Designing an antibody Fv against Fibrobacter pyridoxamine 5'-phosphate oxidase

A phenylalanine, set on a helix among glutamates and next to a tryptophan, marks this site on pyridoxamine 5'-phosphate oxidase from Fibrobacter.

Target sequence: MSFIDDMFSPHPQRDEVLFAVVSGGNWGRLPSGYVLCSDGRIYLYKKATLNTSWNLLGTNSKMAEEVAELIKVNDNRISALPEDTFCQGITDGCFTEILFSGKHCVSYMIEHCPDTEEIIFWHNEIVRCIREYGYLQDYPLLERRS

Starting Fv: VH: EVQLQESGPSLVKPSQTLSLTCSVTGDSVTDDKWSWIRKFPGNKLEYMGYILPNGSTGYHPSLKSRISITRDTSKNQYYLQLNSVTTEDTATYYCASLRLDVWGAGTTVTVSS VL: DIVLTQSPATLSVTPGDSVSLSCRASQSIFNALHWYQQKSHESPRLLIKYASALHSGIPSRFSGSGSGTDFTLSINSVETEDFGMYFCQQSFNELPTFGGGTKLEIK

In silico complex, binder last:
Amino acid sequence: MSFIDDMFSPHPQRDEVLFAVVSGGNWGRLPSGYVLCSDGRIYLYKKATLNTSWNLLGTNSKMAEEVAELIKVNDNRISALPEDTFCQGITDGCFTEILFSGKHCVSYMIEHCPDTEEIIFWHNEIVRCIREYGYLQDYPLLERRS
Amino acid sequence: EVQLQESGPSLVKPSQTLSLTCSVTGDSVTDDKWSWIRKFPGNKLEYMGYILPNGSTGYHPSLKSRISITRDTSKNQYYLQLNSVTTEDTATYYCASLRLDVWGAGTTVTVSS
Amino acid sequence: DIVLTQSPATLSVTPGDSVSLSCRASQSIFNALHWYQQKSHESPRLLIKYASALHSGIPSRFSGSGSGTDFTLSINSVETEDFGMYFCQQSFNELPTFGGGTKLEIK
Repeated sequence: MSFIDDMFSPHPQRDEVLFAVVSGGNWGRLPSGYVLCSDGRIYLYKKATLNTSWNLLGTNSKMAEEVAELIKVNDNRISALPEDTFCQGITDGCFTEILFSGKHCVSYMIEHCPDTEEIIFWHNEIVRCIREYGYLQDYPLLERRS
Repeated sequence: EVQLQESGPSLVKPSQTLSLTCSVTGDSVTDDKWSWIRKFPGNKLEYMGYILPNGSTGYHPSLKSRISITRDTSKNQYYLQLNSVTTEDTATYYCASLRLDVWGAGTTVTVSS
Repeated sequence: DIVLTQSPATLSVTPGDSVSLSCRASQSIFNALHWYQQKSHESPRLLIKYASALHSGIPSRFSGSGSGTDFTLSINSVETEDFGMYFCQQSFNELPTFGGGTKLEIK
């Protein structure tokens, strides 16, 4: 199941997206996350039982250009990230899906699996960049766990 | 073209507060992450801290009790304040944007009685 | 706290020599390692981003390599304008740290 594919059903279109993070889990935890578009629009996304909300936080093309350059310069490492990572033996965990431009990573219990260290690093680098422009301040960075 | 220029005293007495100004031209002080970095005698660099577009700051842990970075958006400037200086604070002080790779020329501050 | 150890501390060479400068991190930082040059009486300038990406306007005689903990800056055929200090800097953590520097000087 892919929260990211469901999220883009009306708008924004997937080809407009530069970076996206969507998390969700078992019963009672509906998908939510944030999306940065190539033109600099940054949204919060939250799916609720009766509604889906897209909250535009702002638009900053300089921020999007910096994120795009970070991904471009490091394409050799980002494109090689594992597409699917899963911690075994956990049945009530959380999925995290991350889109790095054209690269889609799906992780079950992302902070616990050893193969997610570099996925977490690149996520956090992009979020730090976004935070420097004043967005996502209340969203914690991912922590690596062993 | 973005340019940075430091200004402030070249001599400060021990126990006083060191105050430096960075004047920013070609960009808004609210549009980037702005840093203070110093170089000690012996050519060692230390990253001191930053101020973000939203006004949030971060500081080197060894300086956290005595450093303050602030800004004035109307003057397009940001500032370093370092309290209770000692001779170990003698250094060349730079304002910088690491993202843009733009540095001021540096200002040498000597802490001496 | 991530410590960057640069070696050698001083490297004396003749123009035309090719040299390599080392930076070692106290933990893996993937490729989040950048190289700066500072000539006498000048401000630092960026040479290499993310271990190996040459910054715009930097001569191609500069190159960088490495990943994890061990990083190298190479200068092919040193020119007289290349003498000065070289620093590595990590961006793995929220607050950067710099290496202790390598002085490149004329023999």

Binder residues carry H: for the heavy chain or L: for the light chain, and target residues have no prefix. Numbering runs sequentially along each chain, not by an antibody scheme. All structures and binding outcomes here come from computation, and none is measured. Each step alters the parent sequence, meaning the best design so far.

1. H:Asp31 in CDR-H1 grazes Lys62 and Tyr133, while H:Arg99 in CDR-H3 lies against Glu66 in a salt bridge. What do H:D31N and H:R99A do together? Predicted affinity falls sharply, and the complex has no reliable pose. Losing the salt bridge is a plausible cause, but the two substitutions cannot be judged separately.

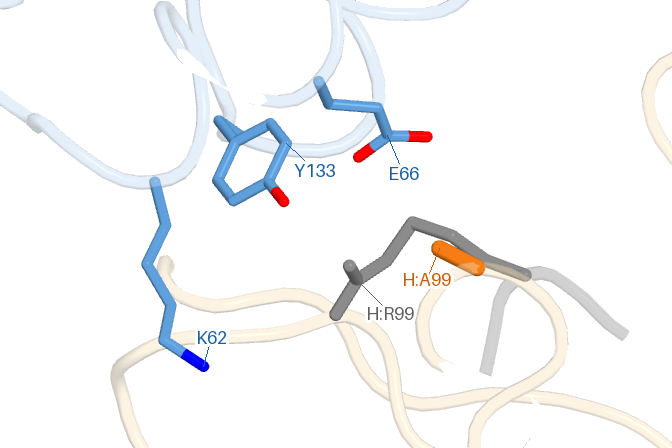
H:R99A near Lys62, Glu66 and Tyr133, with the old side chain gray, the new one orange and target residues blue. These views use one predicted model apiece and draw its polar contacts as dashes; the text goes by what most predictions agree on, which may be fewer bonds.

2. L:Ala32 in CDR-L1 rests on Phe121. How does L:A32E fare? Computed binding goes down, and the binder's placement becomes uncertain. A larger, charged side chain probably fits poorly against an aromatic ring on an acidic helix.

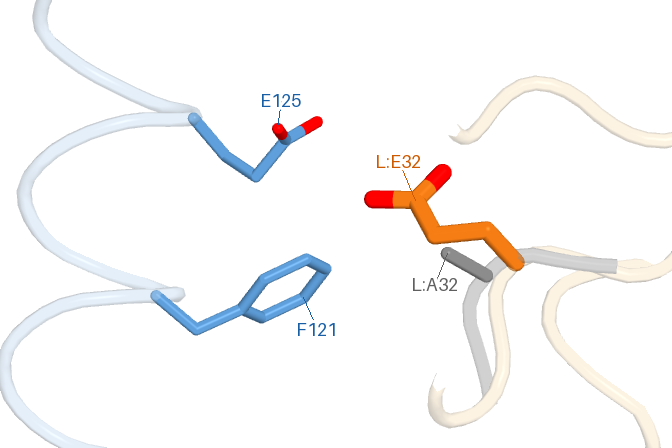
L:A32E beside Phe121 and Glu125.

3. L:Tyr50 in CDR-L2 lies against Val73, Asn74 and Trp122. What follows from L:Y50R? The variant ranks far lower, with no dependable structure. Flexible, charged arginine likely cannot replace the ring's broad contact with this partly nonpolar patch.

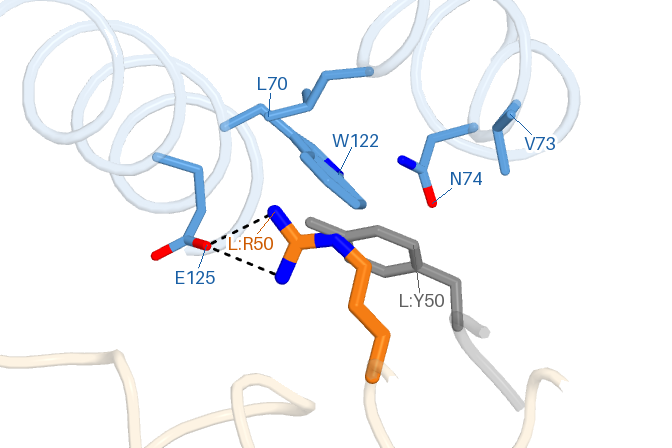
L:Y50R among Leu70, Val73, Asn74, Trp122 and Glu125.

4. L:Phe30 in CDR-L1 contacts Glu117, Glu118 and Phe121, and L:Phe92 in CDR-L3 also meets Phe121. What happens with L:F30H and L:F92N? Predicted affinity rises, and this becomes the parent sequence. L:His30 stays on Phe121, while L:Asn92 only brushes Phe121 and Glu125. H:Asp31 settles against Lys62, and L:Ala32 leaves Phe121. Polar side chains may suit the glutamate-rich surroundings better, though neither substitution can be credited alone.

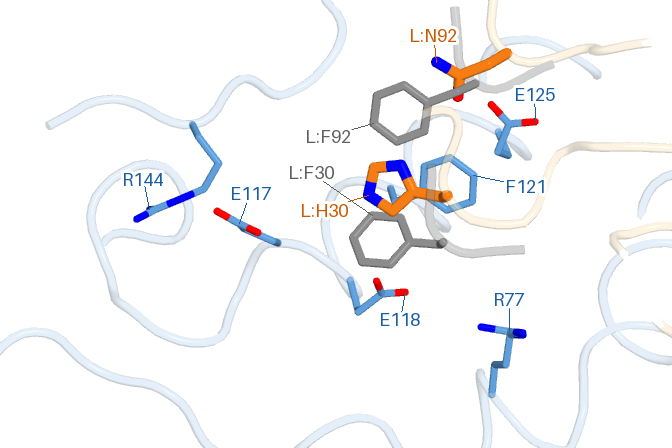
L:F30H and L:F92N with Glu117, Glu118, Phe121 and Glu125.

5. L:Asn31 in CDR-L1 hydrogen-bonds to Asn74 and touches Arg77 and Trp122. What does L:N31S bring? The variant is predicted to bind more tightly and becomes the parent sequence. Serine keeps only the Arg77 contact, but L:His30 reaches Glu117 and L:Ala32 returns to Phe121. L:Tyr50 leaves Val73 and gains a backbone hydrogen bond to Arg77. The smaller residue seems to let its neighbours sit closer.

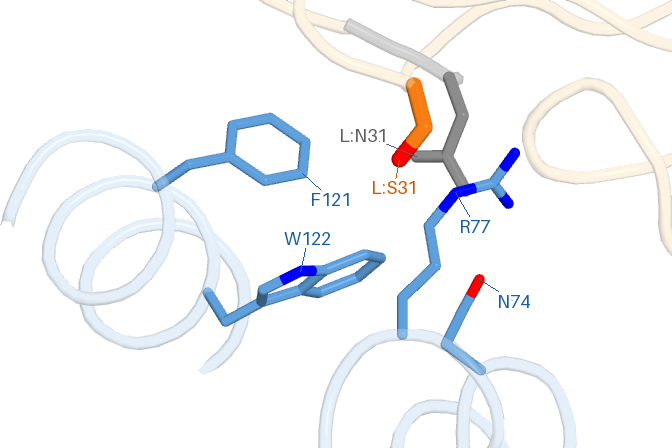
L:N31S near Asn74, Arg77, Phe121 and Trp122.

6. L:His30 now contacts Glu117, Glu118 and Phe121, with a hydrogen bond to Glu118. How does L:H30V compare? Computed binding is about the same, so the parent sequence stays. Valine keeps Glu117 and Phe121, and L:Ser31 and L:Tyr50 also reach Phe121. A hydrogen bond to Arg77 passes from L:Ser52 to L:Ser31. These adjustments may offset the loss of Glu118.

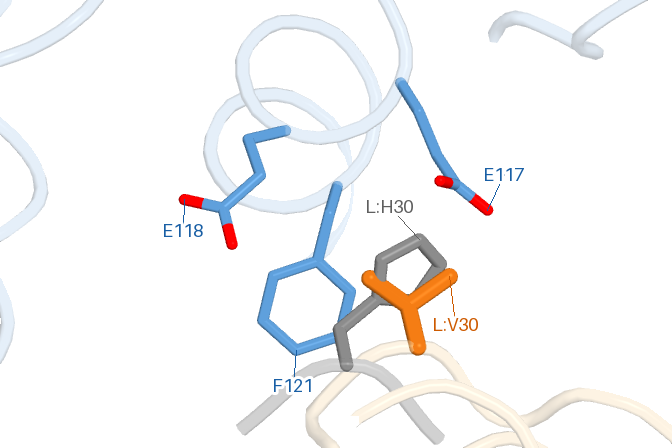
L:H30V beside Glu117, Glu118 and Phe121.

7. H:Asp27 in CDR-H1 forms a salt bridge with Lys62. What is the effect of H:D27E? Predicted affinity holds roughly level, and the substitution is not kept. Glutamate makes the same bridge, suggesting that either length serves. New hydrogen bonds from H:Asp31 to Tyr133 and from H:Asn54 to the backbone of Arg131 and Glu132 bring no net benefit, while H:Lys33 loses its packing against Glu132.

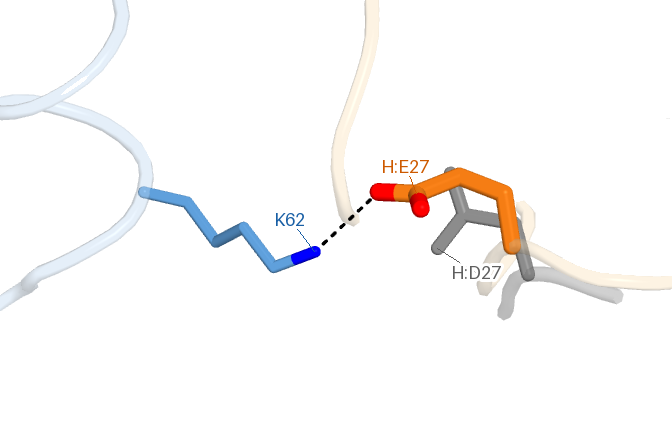
H:D27E next to Lys62.

8. With H:Asp27 paired to Lys62 and L:Ser31 resting on Arg77, what do H:D27G and L:S31K do? Computed binding goes down steeply, leaving no trustworthy pose. Glycine removes a salt bridge, and lysine would put positive charge beside Arg77. Either or both could be responsible.

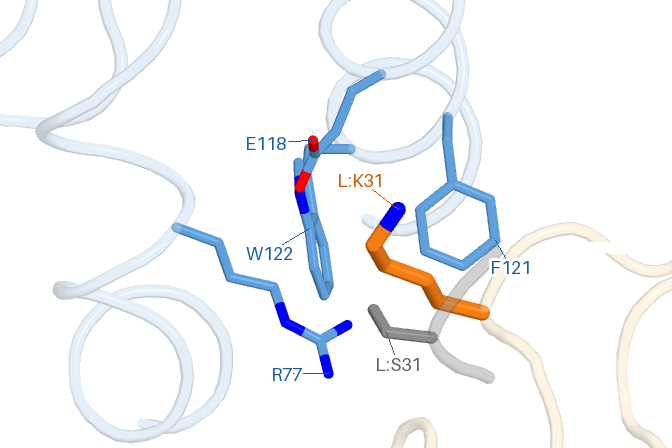
L:S31K with Arg77, Glu118, Phe121 and Trp122.

9. H:Arg99 pairs with Glu66, and L:His30 meets Glu117, Glu118 and Phe121. Where do H:R99P and L:H30Y lead? The variant ranks far lower. Proline makes no lasting target contact, and tyrosine retains only Phe121. H:Asp32 gains a salt bridge to Lys62 and L:Ala53 meets Val73, while L:Ser52 loses its hydrogen bond to Arg77. As in step 1, the missing Glu66 bridge is a suspect, but its effect is not isolated.

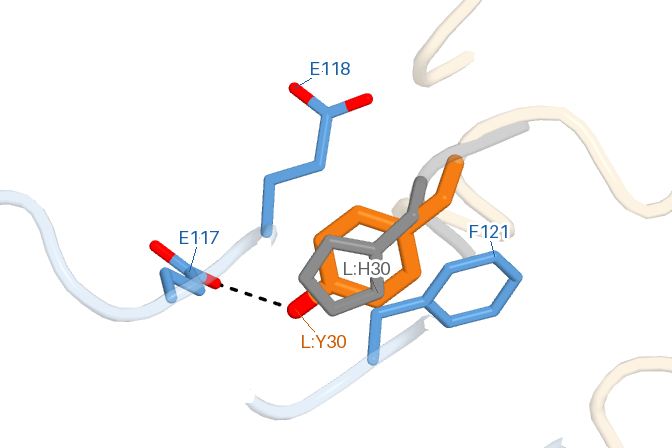
L:H30Y near Glu117, Glu118 and Phe121.

10. H:Leu52 in CDR-H2 leans on Glu132. L:Tyr50 contacts Asn74 and Trp122, and hydrogen-bonds to Glu125 and, through its backbone, to Arg77. What comes of H:L52F with L:Y50L? Predicted affinity falls a long way, and no pose is convincing. Added bulk at H:Leu52, the loss of the tyrosine, or both may explain it.

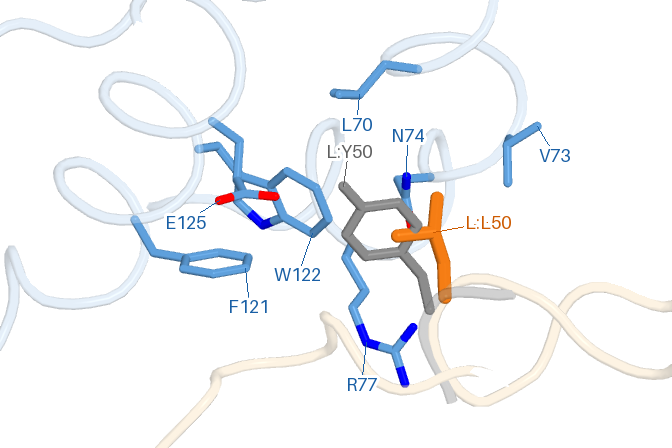
L:Y50L laid onto the earlier design's pose, near Asn74, Arg77, Trp122 and Glu125.

11. L:Ser31 touches Arg77, and L:Tyr50 engages Asn74, Arg77, Trp122 and Glu125. How do L:S31I and L:Y50I perform? The variant is predicted to bind much more weakly, and its contacts cannot be read reliably. Branched isoleucines may fit poorly and offer no hydroxyl, though each one's share is unknown.

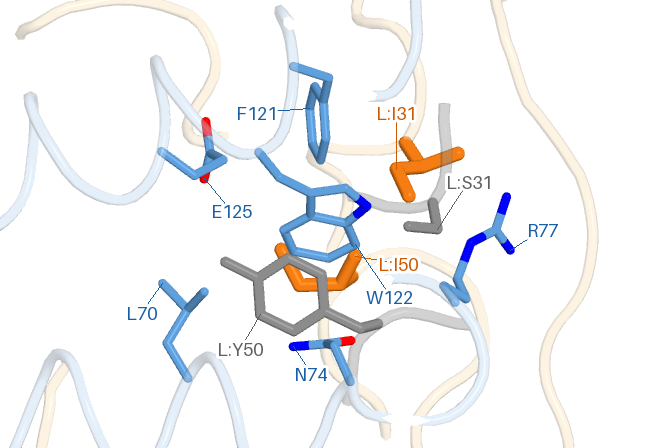
L:Y50I and L:S31I among Asn74, Arg77, Trp122 and Glu125.

12. L:Tyr50 offers both a ring to Trp122 and a hydrogen bond to Glu125. What does L:Y50N do? Computed binding goes far down, without a well-defined complex. Polarity alone appears insufficient, perhaps because asparagine is too short to span the patch.

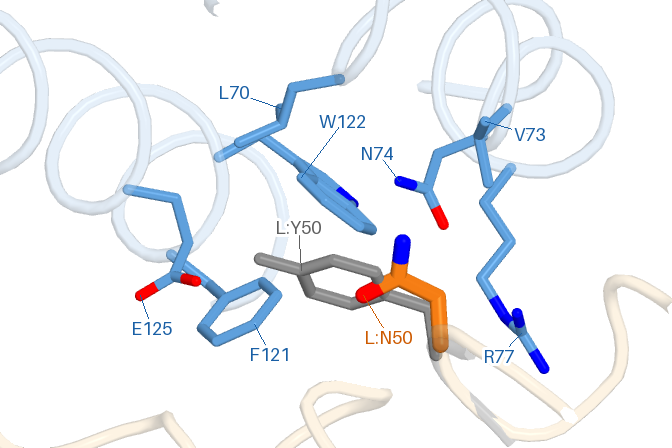
L:Y50N laid onto the earlier design's pose, with Asn74, Trp122 and Glu125.

13. L:Asn92 lightly touches Phe121 and Arg128 in the parent sequence. What results from L:N92D? Predicted affinity falls. Aspartate has nearly the same shape but puts negative charge near Glu125, so repulsion is the likely cause. L:His30 also loses Glu118, although L:Ser31 and L:Tyr50 gain contact with Phe121.

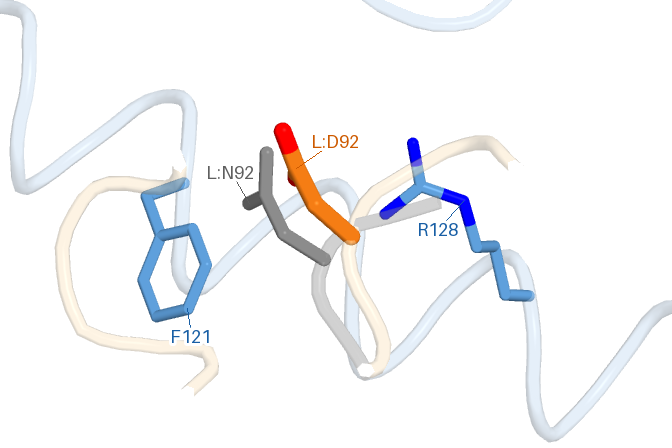
L:N92D beside Phe121 and Arg128.

14. L:Tyr50 still engages Asn74, Arg77, Trp122 and Glu125. How does L:Y50L fare alone? It ranks far lower and cannot be placed with confidence, so hydrophobicity alone seems insufficient too. This substitution could account for step 10, leaving the effect of H:L52F unknown.

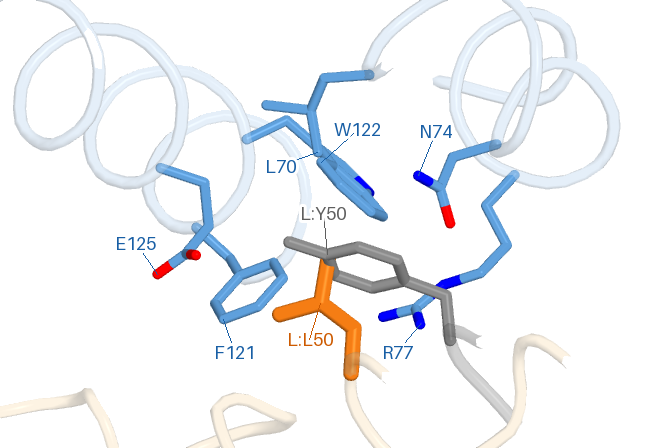
L:Y50L with Leu70, Asn74, Arg77, Trp122 and Glu125.

15. H:Leu52 sits against Glu132. What changes with H:L52M? Computed binding goes down. Methionine only skims Arg131, and the bridge from H:Asp27 to Lys62 disappears. Leucine's compact, branched shape may seat the heavy chain better than a flexible side chain does.

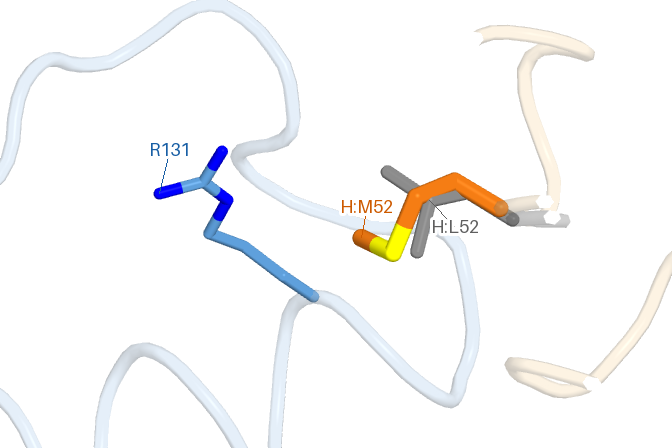
H:L52M near Arg131, with the old binder laid onto the new pose.

16. Given that same contact between H:Leu52 and Glu132, what about H:L52E? The variant is predicted to bind more weakly. Glutamate finds no stable partner, H:Lys33 loses its packing against Glu132, and the backbone hydrogen bond to Arg77 shifts from L:Tyr50 to L:Gly66. The new acid is probably repelled by Glu132.

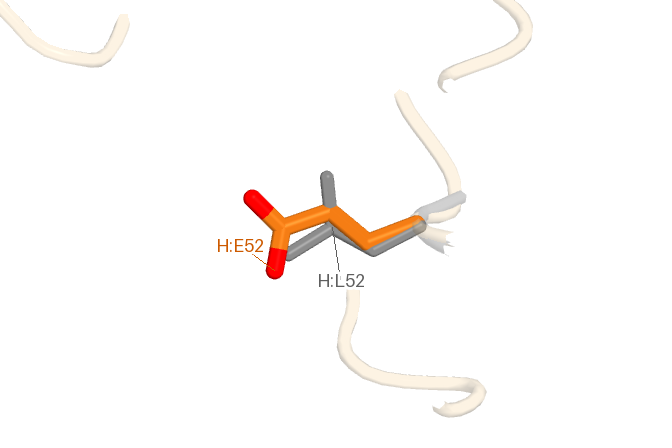
H:L52E with the old binder laid onto the new pose and no target residue close enough to draw.

17. H:Pro53 in CDR-H2 rests on Tyr133 in the parent sequence. What does H:P53V do? Predicted affinity rises, and the substitution is kept. Valine contacts both Glu132 and Tyr133 and forms a backbone-to-backbone hydrogen bond with Glu132. Proline has no amide hydrogen, so valine may help by supplying one while preserving nonpolar contact.

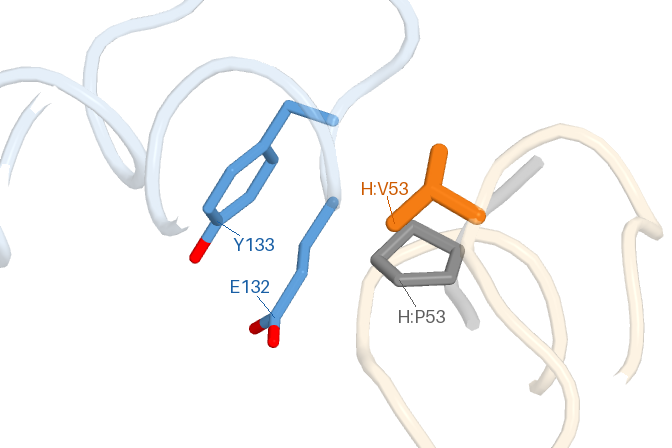
H:P53V beside Glu132 and Tyr133.

The best design overall carries H:P53V, L:F30H, L:N31S and L:F92N. It ranks far higher than the start, and its interface is predicted with confidence.

Final Fv: VH: EVQLQESGPSLVKPSQTLSLTCSVTGDSVTDDKWSWIRKFPGNKLEYMGYILVNGSTGYHPSLKSRISITRDTSKNQYYLQLNSVTTEDTATYYCASLRLDVWGAGTTVTVSS VL: DIVLTQSPATLSVTPGDSVSLSCRASQSIHSALHWYQQKSHESPRLLIKYASALHSGIPSRFSGSGSGTDFTLSINSVETEDFGMYFCQQSNNELPTFGGGTKLEIK

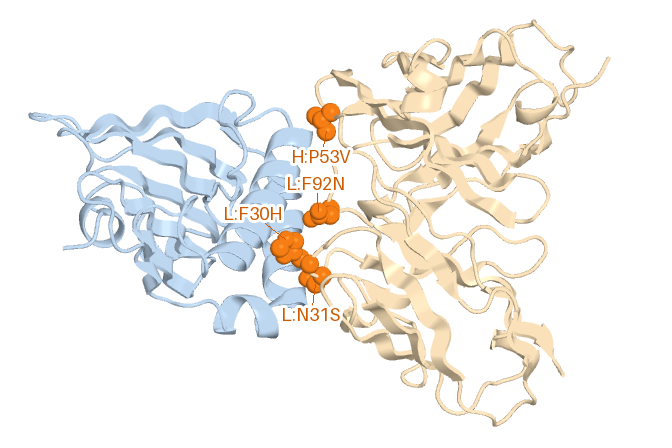
The whole final complex, with the target pale blue, the binder pale orange and side chains that differ from the start as orange spheres.

On the light chain, the predictions most clearly favor L:Tyr50, which lies against Leu70, Asn74 and Trp122 and hydrogen-bonds to Glu125. Arginine, asparagine and leucine there each lower predicted affinity greatly. Small residues suit the nearby positions, with L:Ser31 on Arg77 and L:Ala32 on Phe121. L:His30 covers Glu117 and Phe121, and valine serves about equally. Neutral L:Asn92, whose backbone bonds to Arg128, is preferred to aspartate.

On the heavy chain, the predictions favor branched nonpolar residues, H:Leu52 and H:Val53, against Glu132, with a backbone free to hydrogen-bond. Complementary charges surround them: H:Asp27 (or glutamate) and H:Asp31 at Lys62, H:Lys33 at Glu132, and H:Arg99 at Glu66, although no step removes one of these charges alone. The predictions argue against replacing L:Tyr50, and against putting acids in place of L:Ala32, L:Asn92 or H:Leu52, where the target's surface is already rich in glutamate.